Researcher: Which surface of the target, a winged helix-turn-helix domain-containing protein, does this nanobody cover?

Target sequence: MAGNIDPAPLPRNDVRRIYDLIAHSPTPLTLEQVTAQCPQYAPGQVYWACGTMVRQAIIRPQPAARSDRANPDPGFDVLLPFEENYIGWEDAK

Starting nanobody: QVQLVESGGGLVQPGRSLRLSCAASGYSLRFFNMAWYRQAPGKQRELVASITISGSTNYADSVKGRFTISRDNGKNTVYLQMNSLKPEDTAVYYCNVEEFDYWGQGTQVTVSS

Backbone model:
Amino acid sequence: MAGNIDPAPLPRNDVRRIYDLIAHSPTPLTLEQVTAQCPQYAPGQVYWACGTMVRQAIIRPQPAARSDRANPDPGFDVLLPFEENYIGWEDAK
Amino acid sequence: QVQLVESGGGLVQPGRSLRLSCAASGYSLRFFNMAWYRQAPGKQRELVASITISGSTNYADSVKGRFTISRDNGKNTVYLQMNSLKPEDTAVYYCNVEEFDYWGQGTQVTVSS
Repeated sequence: MAGNIDPAPLPRNDVRRIYDLIAHSPTPLTLEQVTAQCPQYAPGQVYWACGTMVRQAIIRPQPAARSDRANPDPGFDVLLPFEENYIGWEDAK
Repeated sequence: QVQLVESGGGLVQPGRSLRLSCAASGYSLRFFNMAWYRQAPGKQRELVASITISGSTNYADSVKGRFTISRDNGKNTVYLQMNSLKPEDTAVYYCNVEEFDYWGQGTQVTVSS
């Protein structure tokens, strides 16, 4: 059911909007906070976008100060500018 | 929020097998690098196995040859097949989405006579 949903990846402009939200926030936003502030997207689309930017080293979850946390909820750090570094699925073929 | 549900744990005798499952709802696991970790009482959580988006796998030395991680994107599920179980494998096993460092609630595996 819900676990079988495979929403379309977001276009580049939508991923940029999510990046800008993270980059312009005065405090690091958690994945849940990013999702809550993007109600125009399905949560899976936000997860995909953030995960893609993490894999591309554009953002990262802040390193946990304690390794014993059962389930950390870190905010995202911005590591790289979006325009020069993001490779969208529509660009990668 | 990111949700992962582990299942398949239990009490088994040494030498037996179990298969753990990790399922997500509301998003596709095929887009993420996934891992299984375990934590025994009084010990630090340790990596057991990982699988990349492309299907490449990695294993802790203590489980190589006995455990197999796999994924079934059609079922939106990641598995850990655990063979030749030993008392030392007793732990809570957690599924993990590596990109977010997010964990399920865990499933208990107890290997005891």

Modeller: A largely helical patch, including target Y47, W48, G51, V54 and R55, with neighbouring strands and loops. Every structure here is modelled, and every verdict on binding is predicted from that model's score, not measured. Numbering is sequential along each chain, with no antibody scheme. Each variant is made from the best design so far, the template.

Researcher: What do Y27I, I53M and Y102R do together?

Modeller: Binder Y27 rests on target Y47, I53 on target R55, and Y102 on target N71. The variant comes out ahead in the prediction and becomes the template. The pose shifts, I27 and M53 keep the same partners, and R102 in CDR3 forms salt bridges with target E32 and D73. Placing a positive charge by those acids probably helps, though no mutation is isolated.

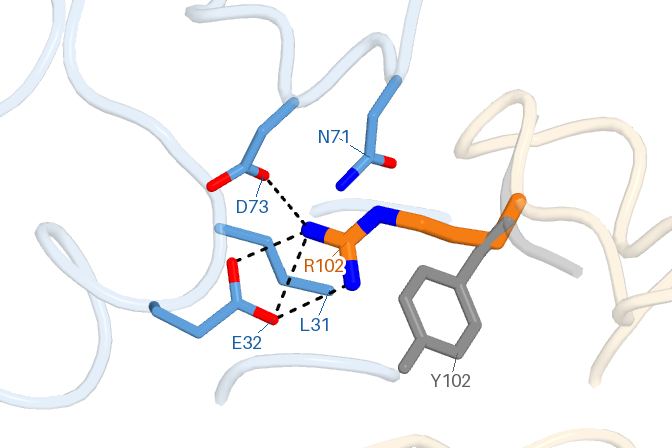
Y102R near target E32, N71 and D73, with the old side chain gray, the new one orange and target residues blue. In every panel, a dashed line is a polar contact in that particular model; only those that persist from model to model count as bonds in the text.

Researcher: What about F31Y, N33P and R102Y?

Modeller: In CDR1, F31 lies against target D6 and W48 and has a backbone hydrogen bond to target R55, which N33 grazes. R102 pairs with the target's acids. This variant is far inferior by the score, with no reliable placement. Lost charge pairing, an added hydroxyl or a proline constraining CDR1 could each be responsible.

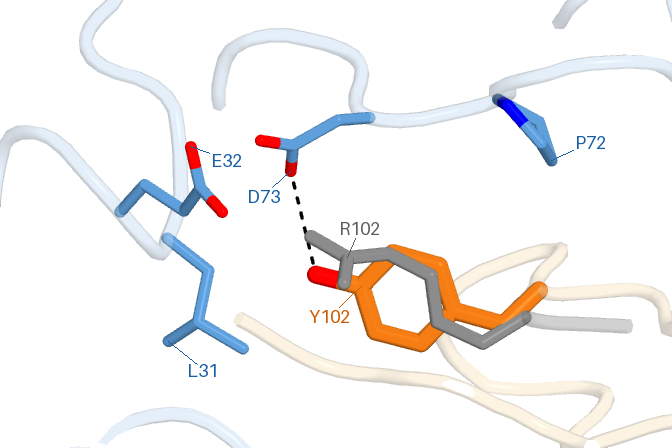
R102Y beside target L31, E32, P72 and D73.

Researcher: And F31L with E99P and F100I?

Modeller: F31 touches target D6, W48 and R55. In CDR3, E99 lies along target G51 and V54 and forms a salt bridge with R55, while F100 nestles among target L31, Y47, C50, G51 and F76. The prediction puts the variant far behind. Its pose is uncertain, plausibly because CDR3 gives up both a charge and a ring that fit the helix.

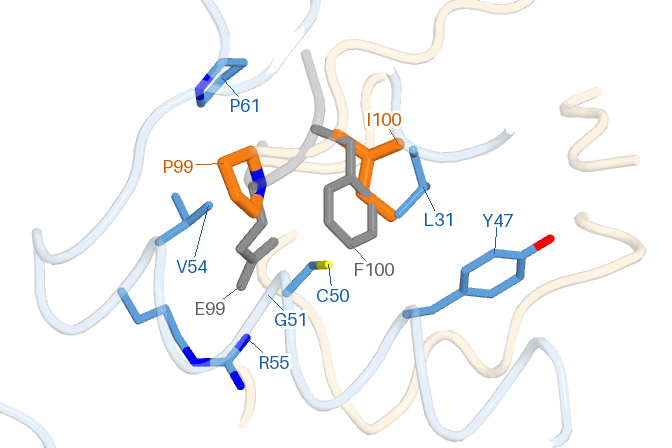
F100I and E99P overlaid on the template's pose, near target L31, Y47, G51 and R55.

Researcher: What does E99Q do alone?

Modeller: E99 supplies the salt bridge to target R55. By the score, the variant is far inferior, and the model cannot place it with confidence. Glutamine is close to glutamate in size but neutral, which suggests that the negative charge matters here.

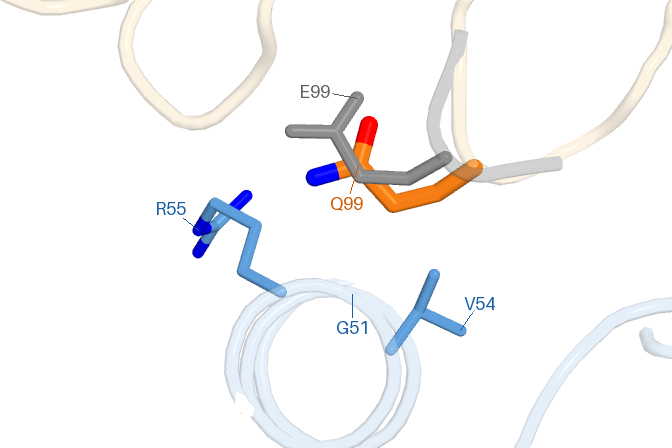
E99Q on the template's pose, with target G51, V54 and R55.

Researcher: How do F31W, F32G and R102P fare?

Modeller: F31 leans on target D6 and W48, F32 on target Y47, and R102 pairs with target E32 and D73. The variant comes out far behind, without a dependable pose. Tryptophan may crowd the site, glycine removes a ring and proline removes a charge, but their effects cannot be separated.

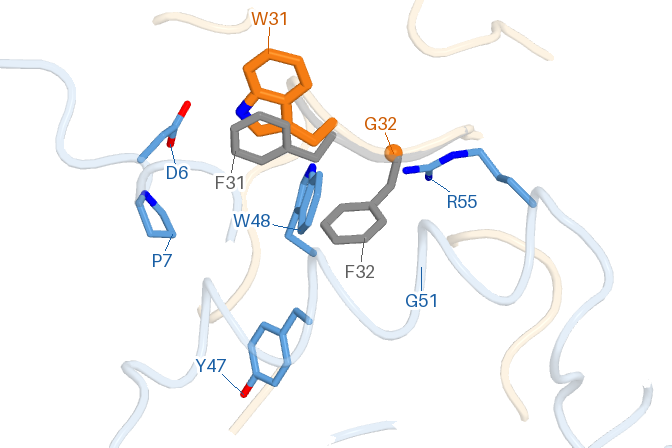
F31W and F32G on the template's pose, near target D6, P7, Y47 and W48.

Researcher: What happens in CDR2 with T52D and M53I?

Modeller: T52 has no consistent contact, and M53 lies against target R55. The variant is about level by the score, so the template stays. D52 also finds no steady partner, and I53 still meets target R55. Either hydrophobic side chain seems able to rest along that arginine.

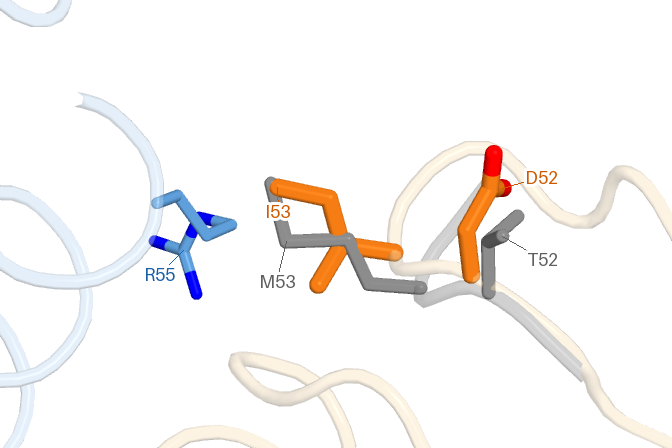
M53I and T52D with target R55.

Researcher: And G26Y, E99D and F100Y?

Modeller: G26 brushes target Y47, E99 pairs with target R55, and F100 sits among target L31, Y47, F76 and their neighbours. This combination falls far behind in the prediction, and its placement is unresolved. Aspartate keeps the charge but may not reach, tyrosine's hydroxyl may suit the hydrophobic pocket poorly, and a ring at binder 26 may distort the loop.

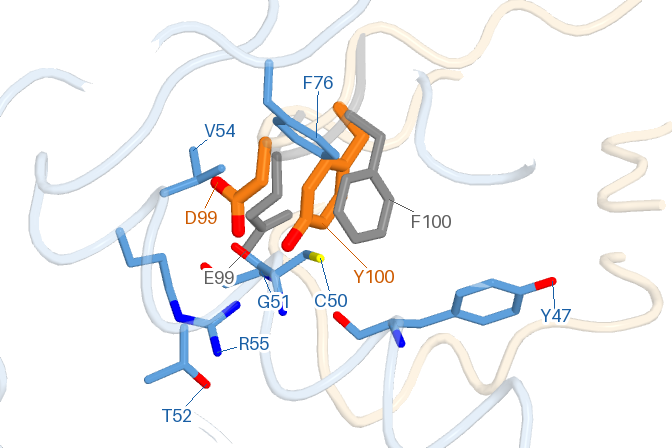
F100Y and E99D on the template's pose, with target Y47, C50, R55 and F76.

Researcher: What about F31S with R102E?

Modeller: F31 covers target D6 and W48, and R102 bridges to target E32 and D73. The score ranks the variant far inferior, and no trustworthy pose emerges. Glutamate would probably be repelled by those acids, while serine offers little hydrophobic surface.

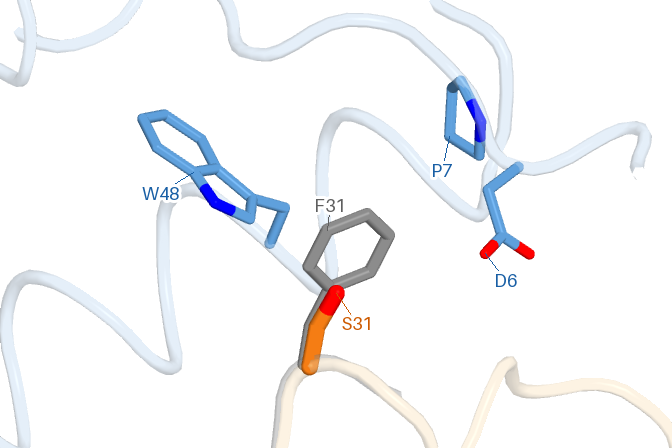
F31S on the template's pose, beside target D6, P7 and W48.

Researcher: How does I27Y with E99W compare?

Modeller: I27 touches target Y47, and E99 runs along target G51, V54 and R55. The variant lands far behind in the prediction, with no settled position. Tyrosine at 27 was accommodated in the starting design, so a bulky, neutral tryptophan replacing the acid is the likelier cause.

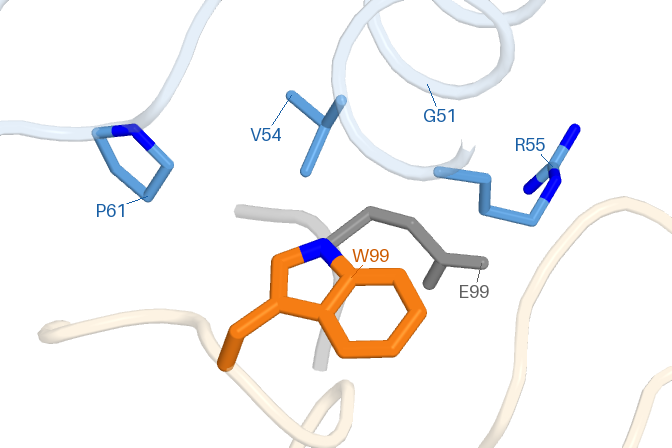
E99W on the template's pose, near target G51, V54, R55 and P61.

Researcher: What comes of S28L and R30P?

Modeller: Both old residues engage target D6, S28 through a hydrogen bond and R30 through a salt bridge. The pair is far inferior by the score and cannot be placed reliably. Proline may bend CDR1 unfavourably, or leucine may not fit where serine did. This does not establish that the polar contacts themselves are needed.

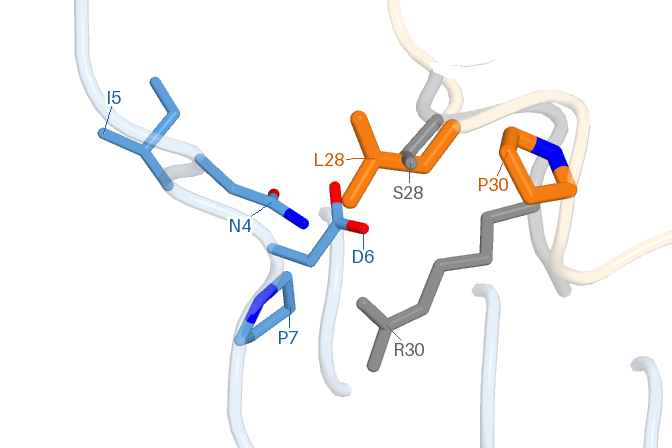
S28L and R30P on the template's pose, alongside target N4, I5, D6 and P7.

Researcher: And F100M by itself?

Modeller: F100 occupies the pocket formed by target L31, Y47, C50, G51 and F76. Methionine comes out far behind, leaving the pose in doubt. Being hydrophobic is apparently not enough: a flexible chain probably cannot fill this space as a flat, rigid ring does.

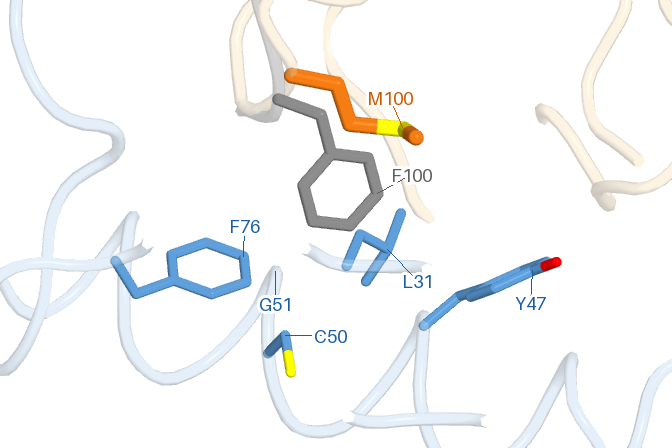
F100M on the template's pose, among target L31, Y47, C50, G51 and F76.

Researcher: And F31V by itself?

Modeller: F31 contacts target D6 and W48, with a backbone hydrogen bond to R55. The variant is superior by the score and becomes the template. V31 keeps that bond and now rests on target P7. Binder S28 also meets that proline, and G26 gains a backbone hydrogen bond to target Y47. A compact, beta-branched side chain may let the whole loop settle more snugly.

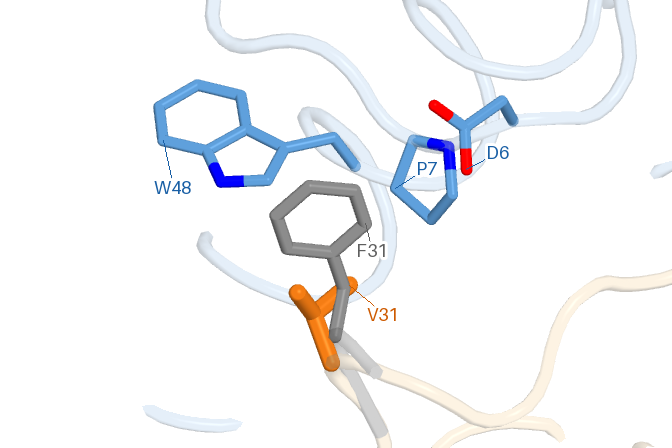
F31V beside target D6, P7 and W48.

Researcher: What do V31Y and E99Q give?

Modeller: V31 touches target P7, and both old residues bond to target R55. The prediction leaves this variant far behind, with no credible pose. E99Q alone was enough for such a drop on the previous template, so the tyrosine's share is unknown.

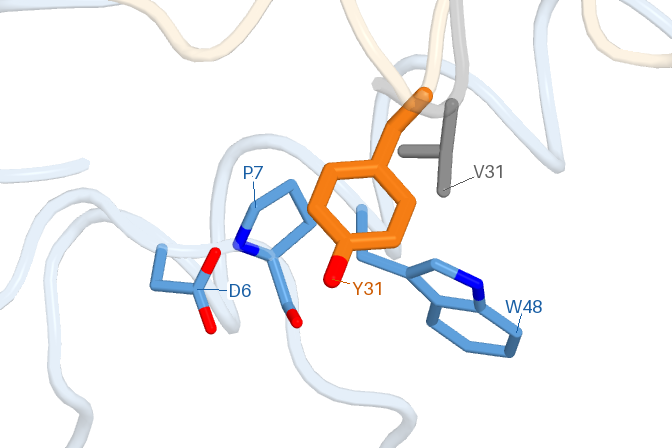
V31Y on the template's pose, near target D6, P7 and W48.

Researcher: How about R30M and D101W?

Modeller: R30 has its salt bridge to target D6, and D101 sits against target P61. The variant comes out ahead, and both mutations enter the template. M30 now lies on target P7, while W101 stays on target P61. Proline rings make good partners for hydrophobic and aromatic side chains, so either mutation could explain the gain. The salt bridge to target D6 appears dispensable here.

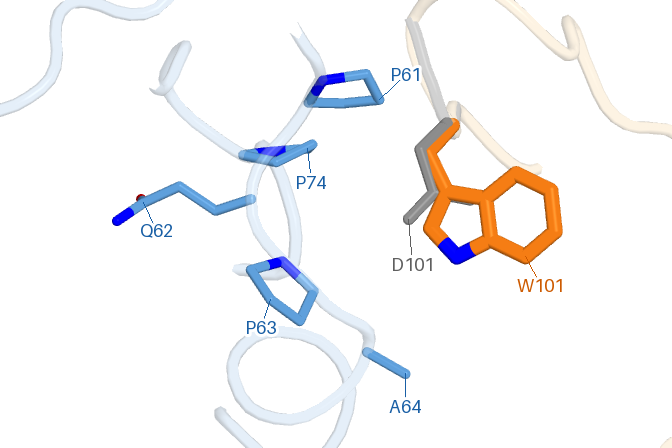
D101W with target P61, Q62, P63, A64 and P74.

Researcher: What does V31I change?

Modeller: V31 rests on target P7 and has the backbone bond to target R55. The prediction is roughly a tie, so the template keeps valine. I31 retains those contacts and also reaches target W48, an extra contact that brings no evident benefit. Both beta-branched residues seem to fit.

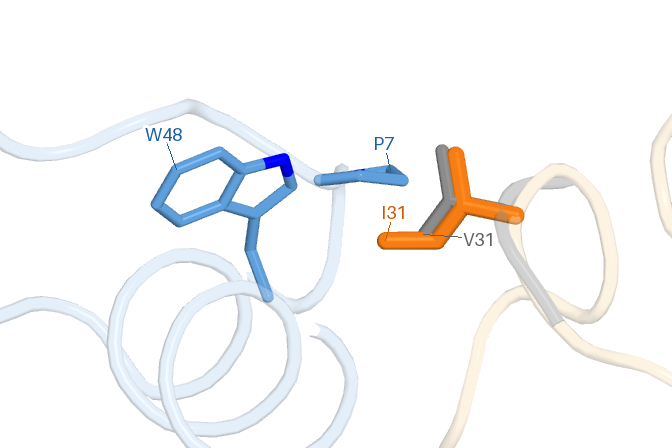
V31I beside target P7 and W48.

Researcher: And S28N, F100L and R102Y?

Modeller: S28 touches target P7, F100 fills its pocket, and R102 pairs with target E32 and D73. The variant is far inferior by the score. N28 still meets target P7, but L100 keeps only target L31, and Y102 lies against target L31 and D73 without salt bridges. Binder V2 loses a backbone hydrogen bond to target E32 and now touches target Y47, whose bond with binder G26 is gone. An underfilled pocket and lost charge pairing probably both contribute.

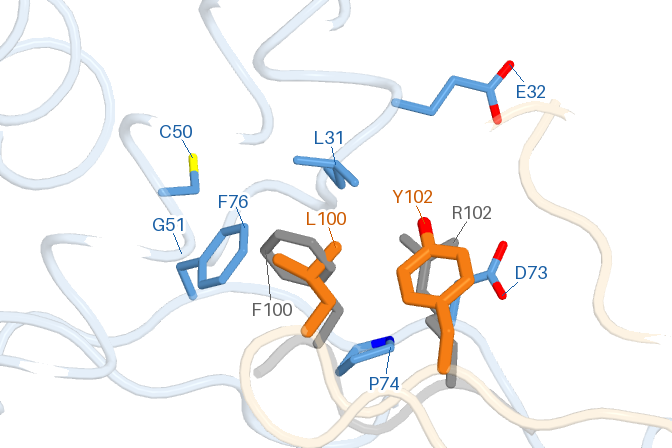
F100L and R102Y among target L31, E32, C50, G51, D73 and F76.

Researcher: Which design is best overall?

Modeller: The template carrying Y27I, R30M, F31V, I53M, D101W and Y102R, which comes out far ahead of the start and has a confidently predicted interface.

Its sequence: QVQLVESGGGLVQPGRSLRLSCAASGISLMVFNMAWYRQAPGKQRELVASITMSGSTNYADSVKGRFTISRDNGKNTVYLQMNSLKPEDTAVYYCNVEEFWRWGQGTQVTVSS

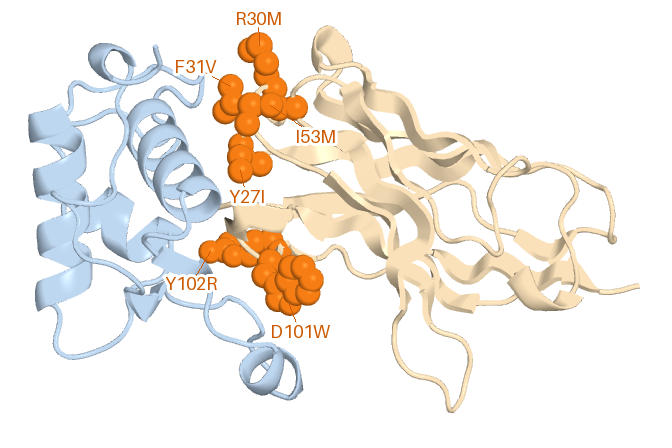
The whole final complex, with the target pale blue, the binder pale orange and side chains that differ from the start as orange spheres.

Researcher: So what does this target want from a binder?

Modeller: The predictions favor an interface built around CDR3. The clearest preferences, each backed by a single mutation, are glutamate at binder 99 facing target R55, and phenylalanine at 100 in the pocket by target L31, Y47 and F76. Arginine at 102 suits target E32 and D73, and tryptophan at 101 suits target P61, though both were only changed alongside other positions.

In CDR1, they favor valine or isoleucine at 31 against target P7, which S28 and M30 also touch, while I27 and F32 cover target Y47. In CDR2, position 53 accepts methionine or isoleucine. They argue against neutralizing binder 99 or replacing the ring at 100 with an aliphatic chain. Less certainly, because the mutations came in groups, they also argue against putting prolines in the contacting loops or removing the positive charge at 102.